# Side-chain replacements at a nanobody interface with Mycoredoxin 1

The site on Mycoredoxin 1 from Actinomycetes poses a problem of mixed chemistry. Formed largely from loops, it places tryptophan, phenylalanine, cysteine and prolines near an arginine, a glutamate and several neutral polar groups. A binder has to cover the nonpolar surface without leaving buried charges or hydrogen-bonding groups unpaired. Every structure and binding outcome here comes from computation, not from experiment.

Target sequence: MTTEVLVHVRPGCPFCDMLRSNLKRSGLKYRELDIWQDPDAAAAVRKAANGNETVPTVNVGNTWMVNPSIHQVLAAVKAEAPELLPQK

Starting nanobody (VHH) sequence: QVQLVETGGGLVQPGGSLRLSCTASGFTFDNYYDNWVRQAPGKGLEWLSGIFNLNGYAYYVDSVKGRFTISRDNAKNTLYLQMNSLQPDDTAVYFCAREVFDPNGGYSPMEYWGQGTQVTVSS

Backbone model:
């Protein structure tokens, strides 16, 4: 399994939209999981967020970040999977 | 102790209108993102609209833009959904849901839900 940046979202979440915009600007490759459609993704968020389904929630390797900034995501990528960092 | 209660559902003919209300009580925080979500028979949840109480900015799924209007009366702690030009595929249970957020610390999940109100659009 190749390490990915996994971004957990739900429809209509304005903070998810903001993070998505920043992720696109950064050039970081990522995959979105919609917790309203994916019960396993929802369960993973609950484990990371003390039982809550808080979104956006980002996973990189062993690191889980609840409502992170783009800078926090990039720092986690640098620590967990630096090969995923965009060229800049 | 916190509670959200939806009212205003019912039976309406195609092309008709309904106004849904959602009254909140027991909440101690002043910052909310309130949502309308519906579930048609045998289907998953569909987010429709959301509104921040702080600035009143409202958001809509594309399929309801121009037909549905979300609004709030902060003095009454009540959320509204005005639904116009209703069609049979708008038939669903409509829920209000509240997300509490801290402007400095992020945002809670959508963990506060009402019991829902049935809207039926039929001839």
């Amino acid at each position: 399994m190749t390490t990915e940046v996994l971004v957990h979202v739900r429809p209509g979440c304005p903070f998810c939209d903001m993070l998505r915009s920043n992720l696109k600007r950064s050039g970081l490759k990522y995959r979105e999981l919609d917790i309203w459609q994916d019960p396993d993704a929802a369960a993973a968020v609950r484990k990371a967020a003390n039982g809550n389904e808080t979104v956006p929630t980002v996973n990189v390797g062993n690191t889980w970040m609840v409502n992170p900034s783009i800078h926090q995501v990039l720092a986690a990528v640098k620590a967990e999977a630096p090969e995923l960092l965009p060229q800049k | 102790q916190v509670q959200l209660v939806e009212t205003g559902g019912g039976l309406v003919q195609p092309g008709g209108s309904l106004r849904l209300s959602c009254t909140a009580s027991g909440f101690t925080f002043d910052n909310y993102y309130d949502n309308w979500v519906r579930q048609a028979p045998g289907k998953g949840l569909e987010w429709l609209s959301g509104i921040f109480n702080l600035n009143g900015y409202a958001y809509y799924v594309d399929s309801v833009k121009g037909r549905f209007t979300i609004s709030r009366d902060n003095a009454k702690n009540t959320l509204y959904l005005q639904m116009n030009s209703l069609q049979p595929d708008d038939t669903a249970v409509y829920f209000c849901a509240r997300e509490v957020f801290d402007p400095n610390g992020g945002y809670s999940p959508m963990e506060y839900w009402g019991q829902g109100t049935q809207v039926t659009v039929s001839s």

Numbering is sequential along each chain and follows no antibody scheme. Residues belong to the binder unless identified as the target's.

In the starting model, framework residues Val37, Leu45 and Trp47 gather around target Trp36, and Trp47 also covers target Pro11 and Gly12. Tyr33 (CDR1) and Phe52 (CDR2) meet target Pro14, while CDR3 contributes Glu99, Tyr107, Pro109 and Met110. Each design is built from and compared with the working design, the best-ranked sequence up to that point.

## 1. Y107Q/P109S

In CDR3, Tyr107 rests against target Phe15, and Pro109 against target Asn52 and Thr54. Replacing them with glutamine and serine is predicted to be tolerated, without gain, so the starting sequence remains the working design. Both new residues only graze the target. A new contact between Tyr59 and target Pro14 may offset the lost packing.

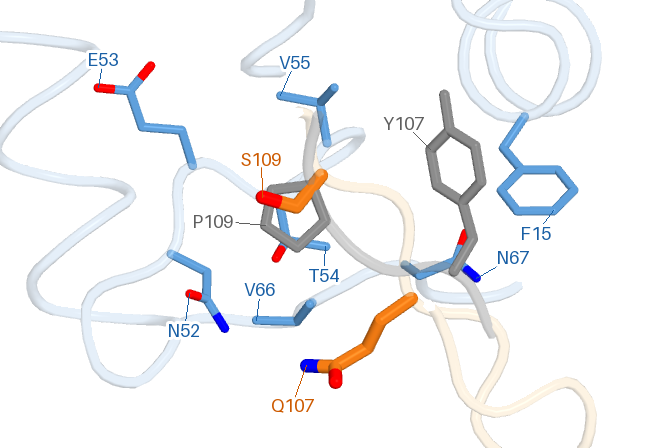
Y107Q/P109S near target Phe15, Asn52 and Thr54, with old side chains in gray, new ones in orange and target residues in blue. The close-ups each come from a single predicted structure, whose polar contacts are dashed; the text counts only contacts that most of the models share.

## 2. S108Y/M110R

Ser108 in CDR3 lightly touches target Thr54, and Met110 lies against target Arg10 and Trp36. With tyrosine and arginine, the design ranks about the same and is not kept. Tyr108 covers target Asn50, Thr54 and Val66, Arg110 meets target Asn52, and two hydrogen bonds form elsewhere. However, Glu111 approaches target Glu53, and repulsion may cancel these gains.

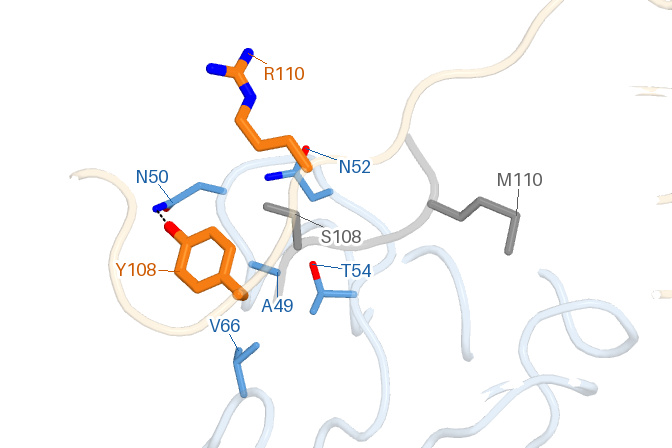
S108Y/M110R near target Asn50, Asn52, Thr54 and Val66, with the old binder overlaid on the new pose.

## 3. N35Y/P109Q

Tyrosine replaces Asn35, a CDR1 residue just reaching target Arg10 and Gly12, and glutamine replaces Pro109, which contacts target Asn52 and Thr54. The design ranks far worse. No reliable pose emerges, so contacts cannot explain the result, although crowding by the larger ring is conceivable.

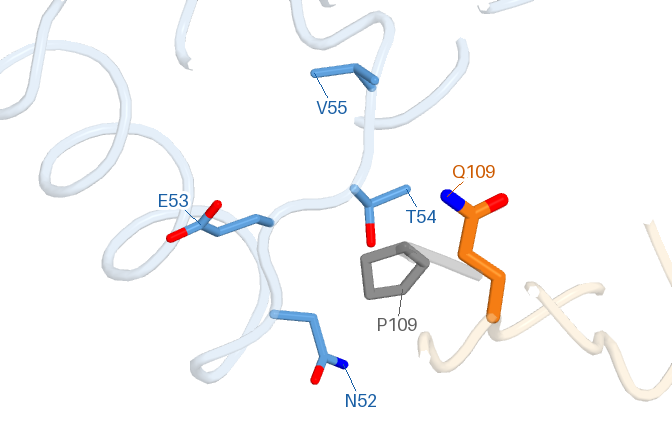
P109Q near target Asn52 to Val55, with the variant overlaid on the earlier pose.

## 4. Y107S/P109M

Serine removes the Tyr107 ring from target Phe15, while methionine replaces Pro109 beside target Asn52 and Thr54. The ranking is essentially unchanged, and the working design stands. Ser107 only brushes target Val66, but Met109 contacts target Phe15 and Thr54 and hydrogen-bonds to the latter through its backbone. One position plausibly takes over the nonpolar contact that the other gives up.

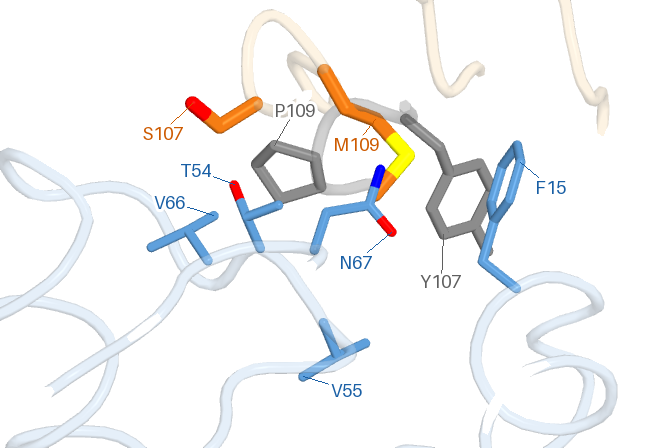
Y107S/P109M near target Phe15, Thr54 and Val66, with the old binder overlaid on the new pose.

## 5. F52L/M110E

Phe52, on target Pro14, becomes leucine, and Met110, on target Arg10 and Trp36, becomes glutamate. The pair is predicted to be damaging. The binder cannot be placed with confidence, so reduced nonpolar packing at either position is only a possible cause.

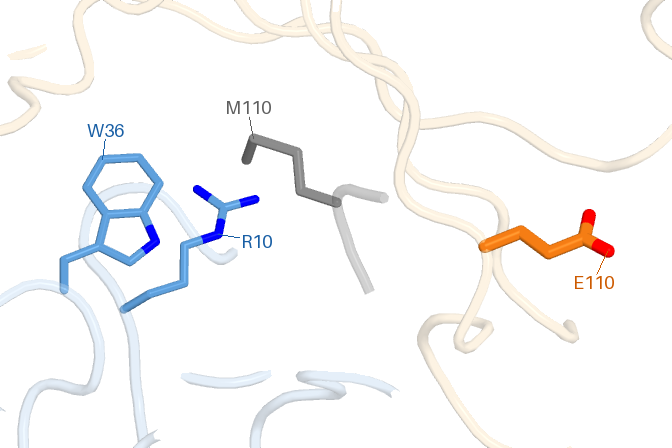
M110E near target Arg10 and Trp36, with the variant overlaid on the earlier pose.

## 6. E99M/E111D

Methionine replaces Glu99, which forms a salt bridge with target Arg10, and aspartate replaces Glu111, a CDR3 residue skimming target Asn52. The modelled interface improves, and this becomes the working design.

In a shifted pose, Asp111 takes over the salt bridge and Met99 settles against target Cys13 and Phe15. Pro109 gains contacts with target Phe15 and Asn67 and a backbone hydrogen bond to target Thr54, although Tyr33 loses its bond to the backbone of target Gly12. The likely benefit is that the charge stays paired while a nonpolar patch gains a matching partner. Neither replacement can be credited alone.

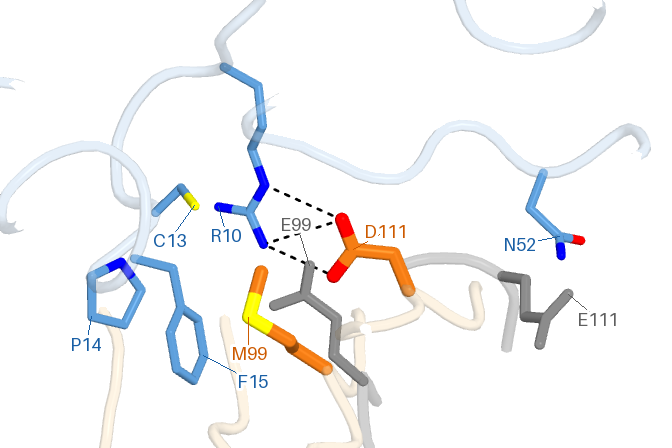
E99M/E111D near target Arg10, Cys13 and Phe15.

## 7. V100P/S108Y

Val100 in CDR3 has no persistent target contact, and Ser108 now skims target Thr54, Val66 and Asn67. With proline and tyrosine in their places, the design ranks worse. Tyr108 spreads over target Phe15, Thr54, Val55 and Asn67, while Pro109 loses its packing and hydrogen bond. The bulky ring appears to compete with its neighbour for the same surface.

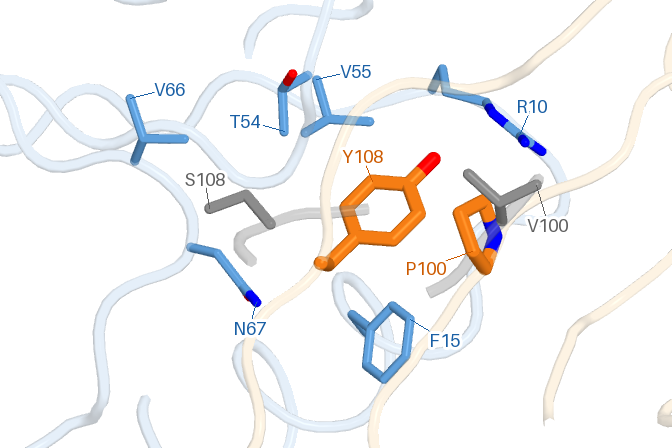
V100P/S108Y with target Arg10, Phe15, Thr54 and Asn67.

## 8. V100P/M110R

Proline again replaces the noncontacting Val100, and arginine replaces Met110, which now lies against target Asn52. This combination is predicted to be advantageous and joins E99M/E111D in the working design.

Arg110 keeps the contact with target Asn52 and adds a hydrogen bond, as suits a guanidinium group beside an amide. Tyr33 regains its bond to target Gly12, and Asn35 forms one with target Arg10. Pro100 makes no lasting contact but may restrain the loop. Both replacements appear earlier alongside S108Y without benefit, so their value may depend on context.

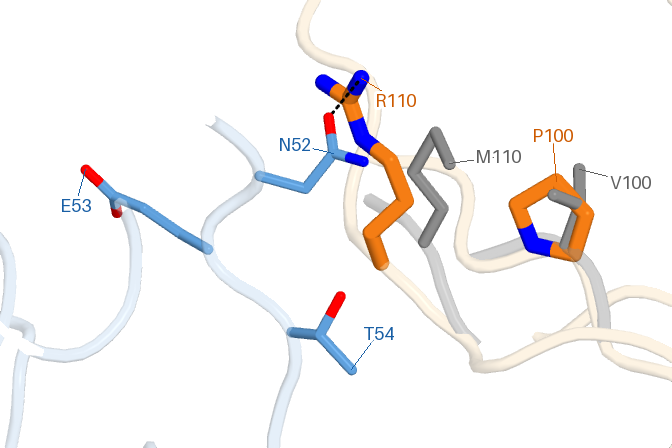
V100P/M110R with target Asn52, Glu53 and Thr54.

## 9. P109Q/R110L

Glutamine replaces Pro109, which engages target Phe15, Thr54 and Asn67, and leucine replaces Arg110, the partner of target Asn52. The modelled interface deteriorates sharply. The pose shifts, with Gln109 bonding to the backbone of target Glu53 and Leu110 lying on target Arg10 and Trp36. Asn35 and Asp111 lose their bonds to that arginine, and Met99 leaves target Cys13. The new contacts probably cannot repay these losses.

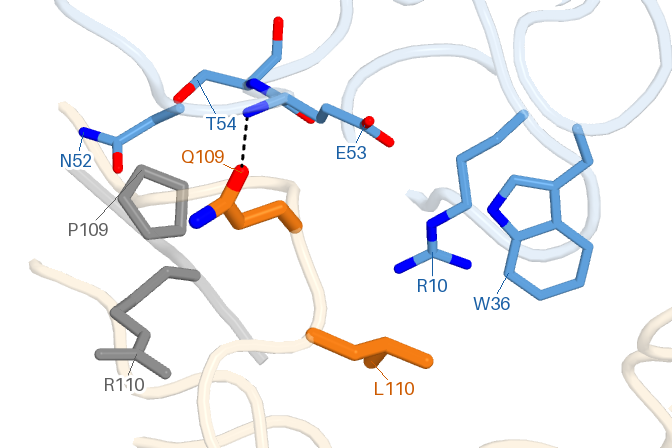
P109Q/R110L near target Arg10, Trp36 and Glu53, with the old binder overlaid on the new pose.

## 10. F52Y/S108T

Phe52, on target Pro14, gains a hydroxyl, and Ser108, at the edge of target Thr54, Val66 and Asn67, gains a methyl group. The design ranks worse. Tyr52 retains its contact and Thr108 rests on target Thr54, but Met99 loses target Cys13. That loss may matter, though the contacts at the replaced positions offer no clear explanation.

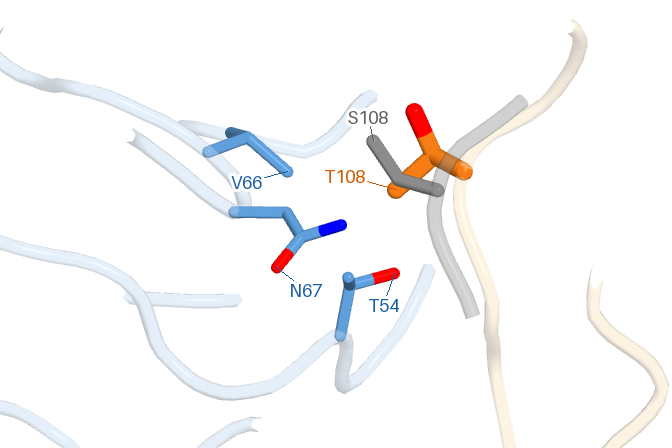
S108T near target Thr54, Val66 and Asn67.

## 11. R110N/D111Q

Neutral amides replace Arg110, hydrogen-bonded to target Asn52, and Asp111, paired with target Arg10. The change is predicted to be severely damaging. Asn110 scarcely reaches its partner, and Gln111 offers a hydrogen bond in place of the salt bridge. Met99 also loses target Cys13, and Pro109 target Phe15, suggesting that the charged residues help position the loop's nonpolar contacts.

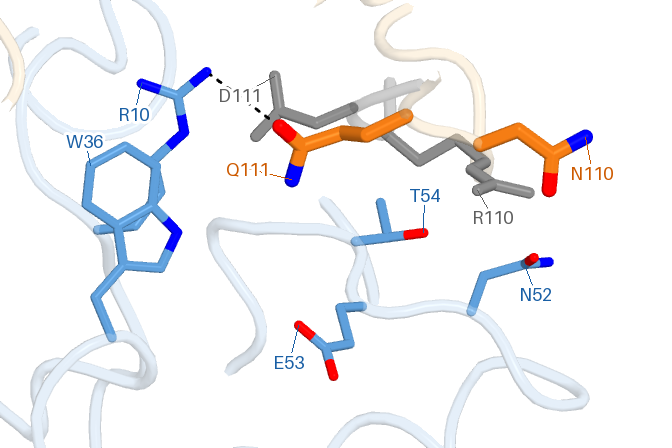
R110N/D111Q near target Arg10, Trp36 and Asn52.

## 12. N35I/D111N

Asn35 and Asp111, the two polar partners of target Arg10, become isoleucine and asparagine. This design ranks far worse. There is no dependable pose to inspect, but removing a hydrogen-bonding side chain and a negative charge together could leave the arginine poorly compensated.

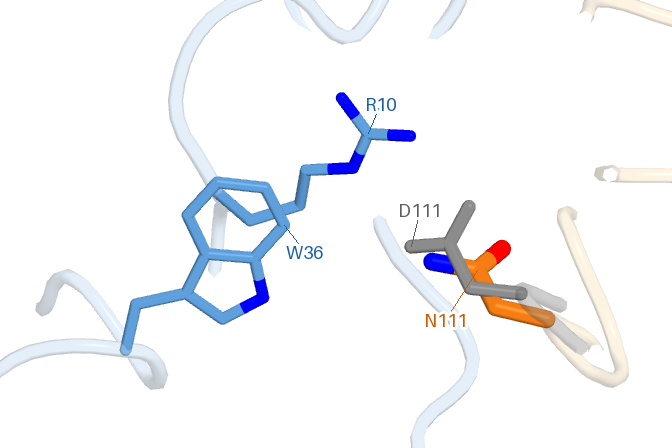
D111N near target Arg10 and Trp36, with the variant overlaid on the earlier pose.

## 13. M99E/R110M

Met99, on target Cys13 and Phe15, and Arg110, on target Asn52, revert to their starting identities. A large deterioration of the modelled interface follows. In a shifted pose, Glu99 pairs with target Arg10 while Asp111 and Asn35 lose their bonds to it. Met110 finds no stable contact, and Pro109 leaves target Phe15. A salt bridge from position 99 seems a poor exchange for this network.

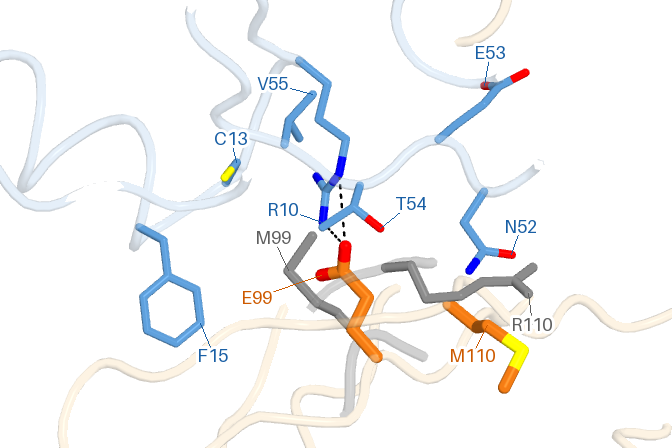
M99E/R110M near target Arg10, Cys13, Phe15 and Asn52.

## 14. D30E/M99G

Asp30 in CDR1, with no regular target contact, becomes glutamate, while glycine removes the Met99 side chain from target Cys13 and Phe15. The design ranks far worse. Neither new residue engages the target steadily, and the pose moves, separating Pro109 from target Phe15 and breaking its bond to target Thr54. The missing methionine is the likelier cause, though it is not tested alone.

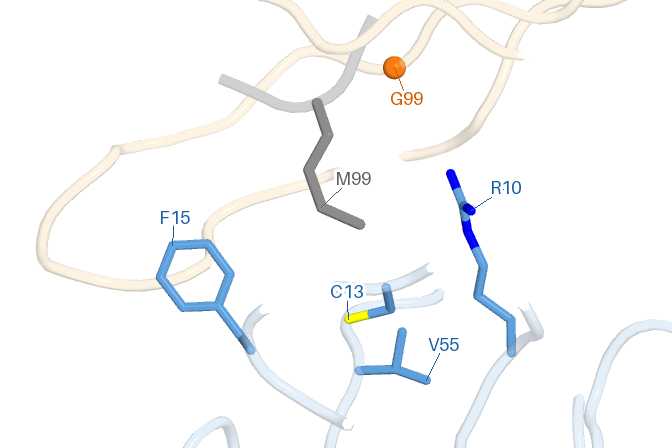
M99G near target Arg10, Cys13 and Phe15.

## 15. Y33L/F52P

Tyr33 and Phe52 both contact target Pro14, and Tyr33 also bonds to the backbone of target Gly12. Replacement by leucine and proline is predicted to be highly damaging. Leu33 keeps the packing but lacks the hydroxyl, Pro52 falls out of contact, and Pro109 loses its bond to target Thr54. Aromatic faces pack well against proline rings, which may explain the preference for the original pair.

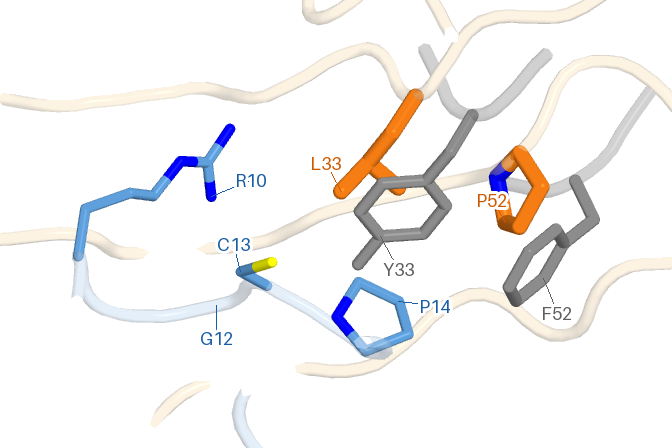
Y33L/F52P near target Gly12 and Pro14.

## 16. N35Q/P109V

Asn35, bonded to target Arg10, lengthens to glutamine, and valine replaces Pro109 at target Phe15, Thr54 and Asn67. The modelled interface deteriorates. Gln35 preserves its hydrogen bond, but Val109 only grazes target Thr54, and Tyr33 loses its bond to target Gly12. Loss of proline's shape may be responsible, though the longer amide could also disturb CDR1.

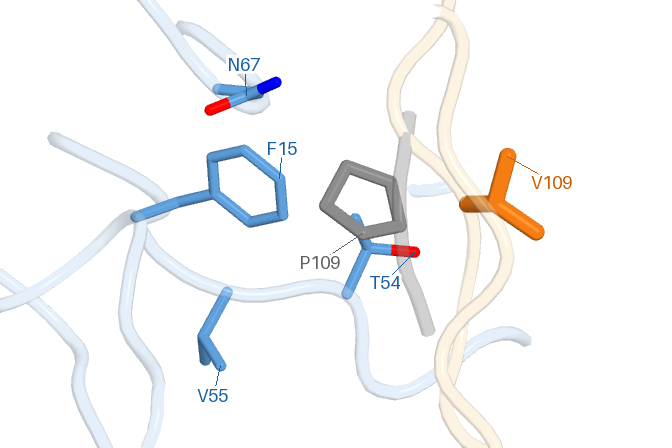
P109V near target Phe15, Thr54 and Asn67.

## 17. S108G/P109E

Glycine replaces Ser108, in light contact with target Thr54, Val66 and Asn67, and glutamate replaces Pro109, which lies on target Phe15 and Asn67. The result ranks worse. Both new residues make backbone hydrogen bonds to target Thr54, and Glu109 adds one to target Glu53. These apparently fail to offset the loss of the proline's packing and of the Met99 contact with target Cys13. A more flexible loop may also cost more to order.

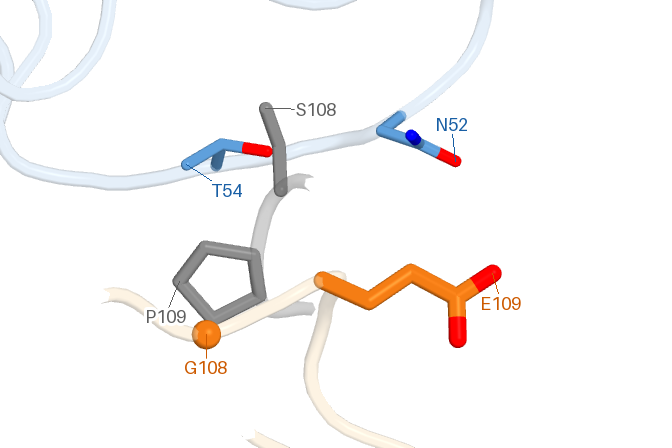
S108G/P109E near target Asn52 and Thr54, with the old binder overlaid on the new pose.

## 18. P109E/R110N

Pro109, at target Phe15, Thr54 and Asn67, becomes glutamate, and Arg110, bonded to target Asn52, becomes asparagine. The modelled interface deteriorates greatly. Asn110 still contacts target Asn52 and bonds to the backbone of target Glu53, but Glu109 hardly reaches target Thr54. Lost packing probably contributes, as may a more negative loop near the target's glutamate.

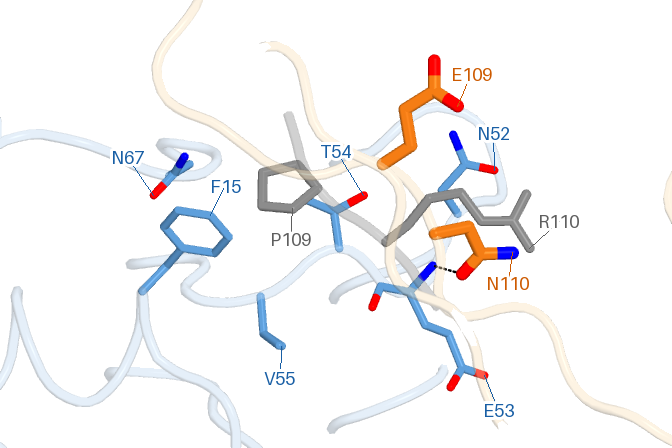
P109E/R110N near target Phe15, Asn52, Glu53 and Thr54.

## 19. M99D/D111L

Aspartate replaces Met99 at target Cys13 and Phe15, and leucine replaces Asp111 at target Arg10. This exchange of acidic and nonpolar character is predicted to be strongly damaging. Asp99 forms a salt bridge with target Arg10, and Leu111 lies against the same residue. Tyr33 and Asn35 lose their hydrogen bonds, and Pro109 leaves target Phe15. The placement of the acid appears to matter more than the mere presence of a salt bridge.

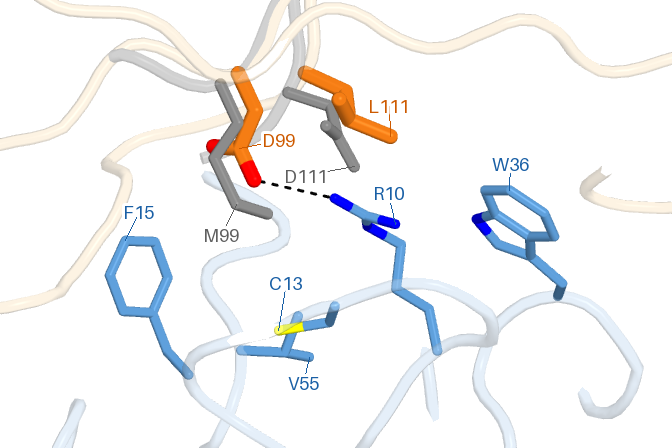
M99D/D111L near target Arg10, Cys13, Phe15 and Trp36.

## The final design and what the target asks of a binder

The best overall is design 8, carrying E99M/V100P/M110R/E111D. It ranks far better than the start, and its interface is predicted with moderate confidence.

Final sequence: QVQLVETGGGLVQPGGSLRLSCTASGFTFDNYYDNWVRQAPGKGLEWLSGIFNLNGYAYYVDSVKGRFTISRDNAKNTLYLQMNSLQPDDTAVYFCARMPFDPNGGYSPRDYWGQGTQVTVSS

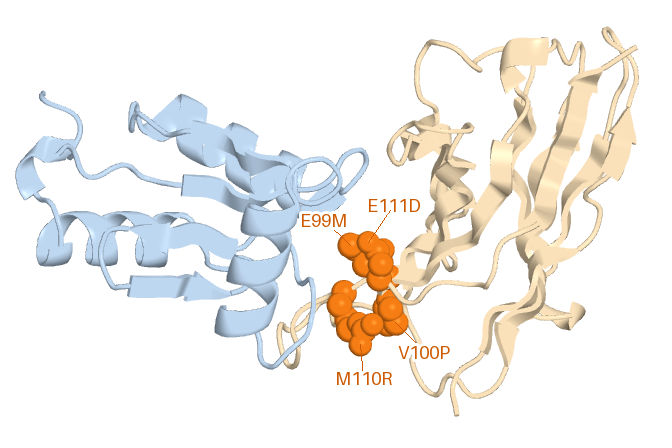
The whole final complex, with the target in pale blue, the binder in pale orange and side chains that differ from the start as orange spheres.

The predictions favor a division of labor within CDR3. A nonpolar side chain at 99, here methionine, covers target Cys13 and Phe15, helped at the latter by Phe101. An acid at 111 pairs with target Arg10, supported by a small amide at 35 in CDR1. Proline at 109 fits against target Phe15 and Asn67 while its backbone bonds to target Thr54, and a long hydrogen-bond donor at 110 reaches target Asn52. Proline at 100 accompanies this arrangement without a steady contact.

Elsewhere, the models favor aromatic residues at 33 and 52 against target Pro14, with the Tyr33 hydroxyl available to target Gly12. Framework residues Val37, Leu45, Trp47 and Trp113 surround target Trp36, although no design varies them.

Because all replacements come in pairs, these individual preferences are inferred. The predictions argue against moving the acid back to 99, neutralizing 111, removing the aromatic pair, or enlarging 108 once Pro109 is seated. Replacement of Pro109 is sometimes tolerated in the starting design, but every later design lacking it ranks lower. Above all, they favor keeping target Arg10 paired while target Cys13 and Phe15 stay covered, even over extra hydrogen bonds elsewhere.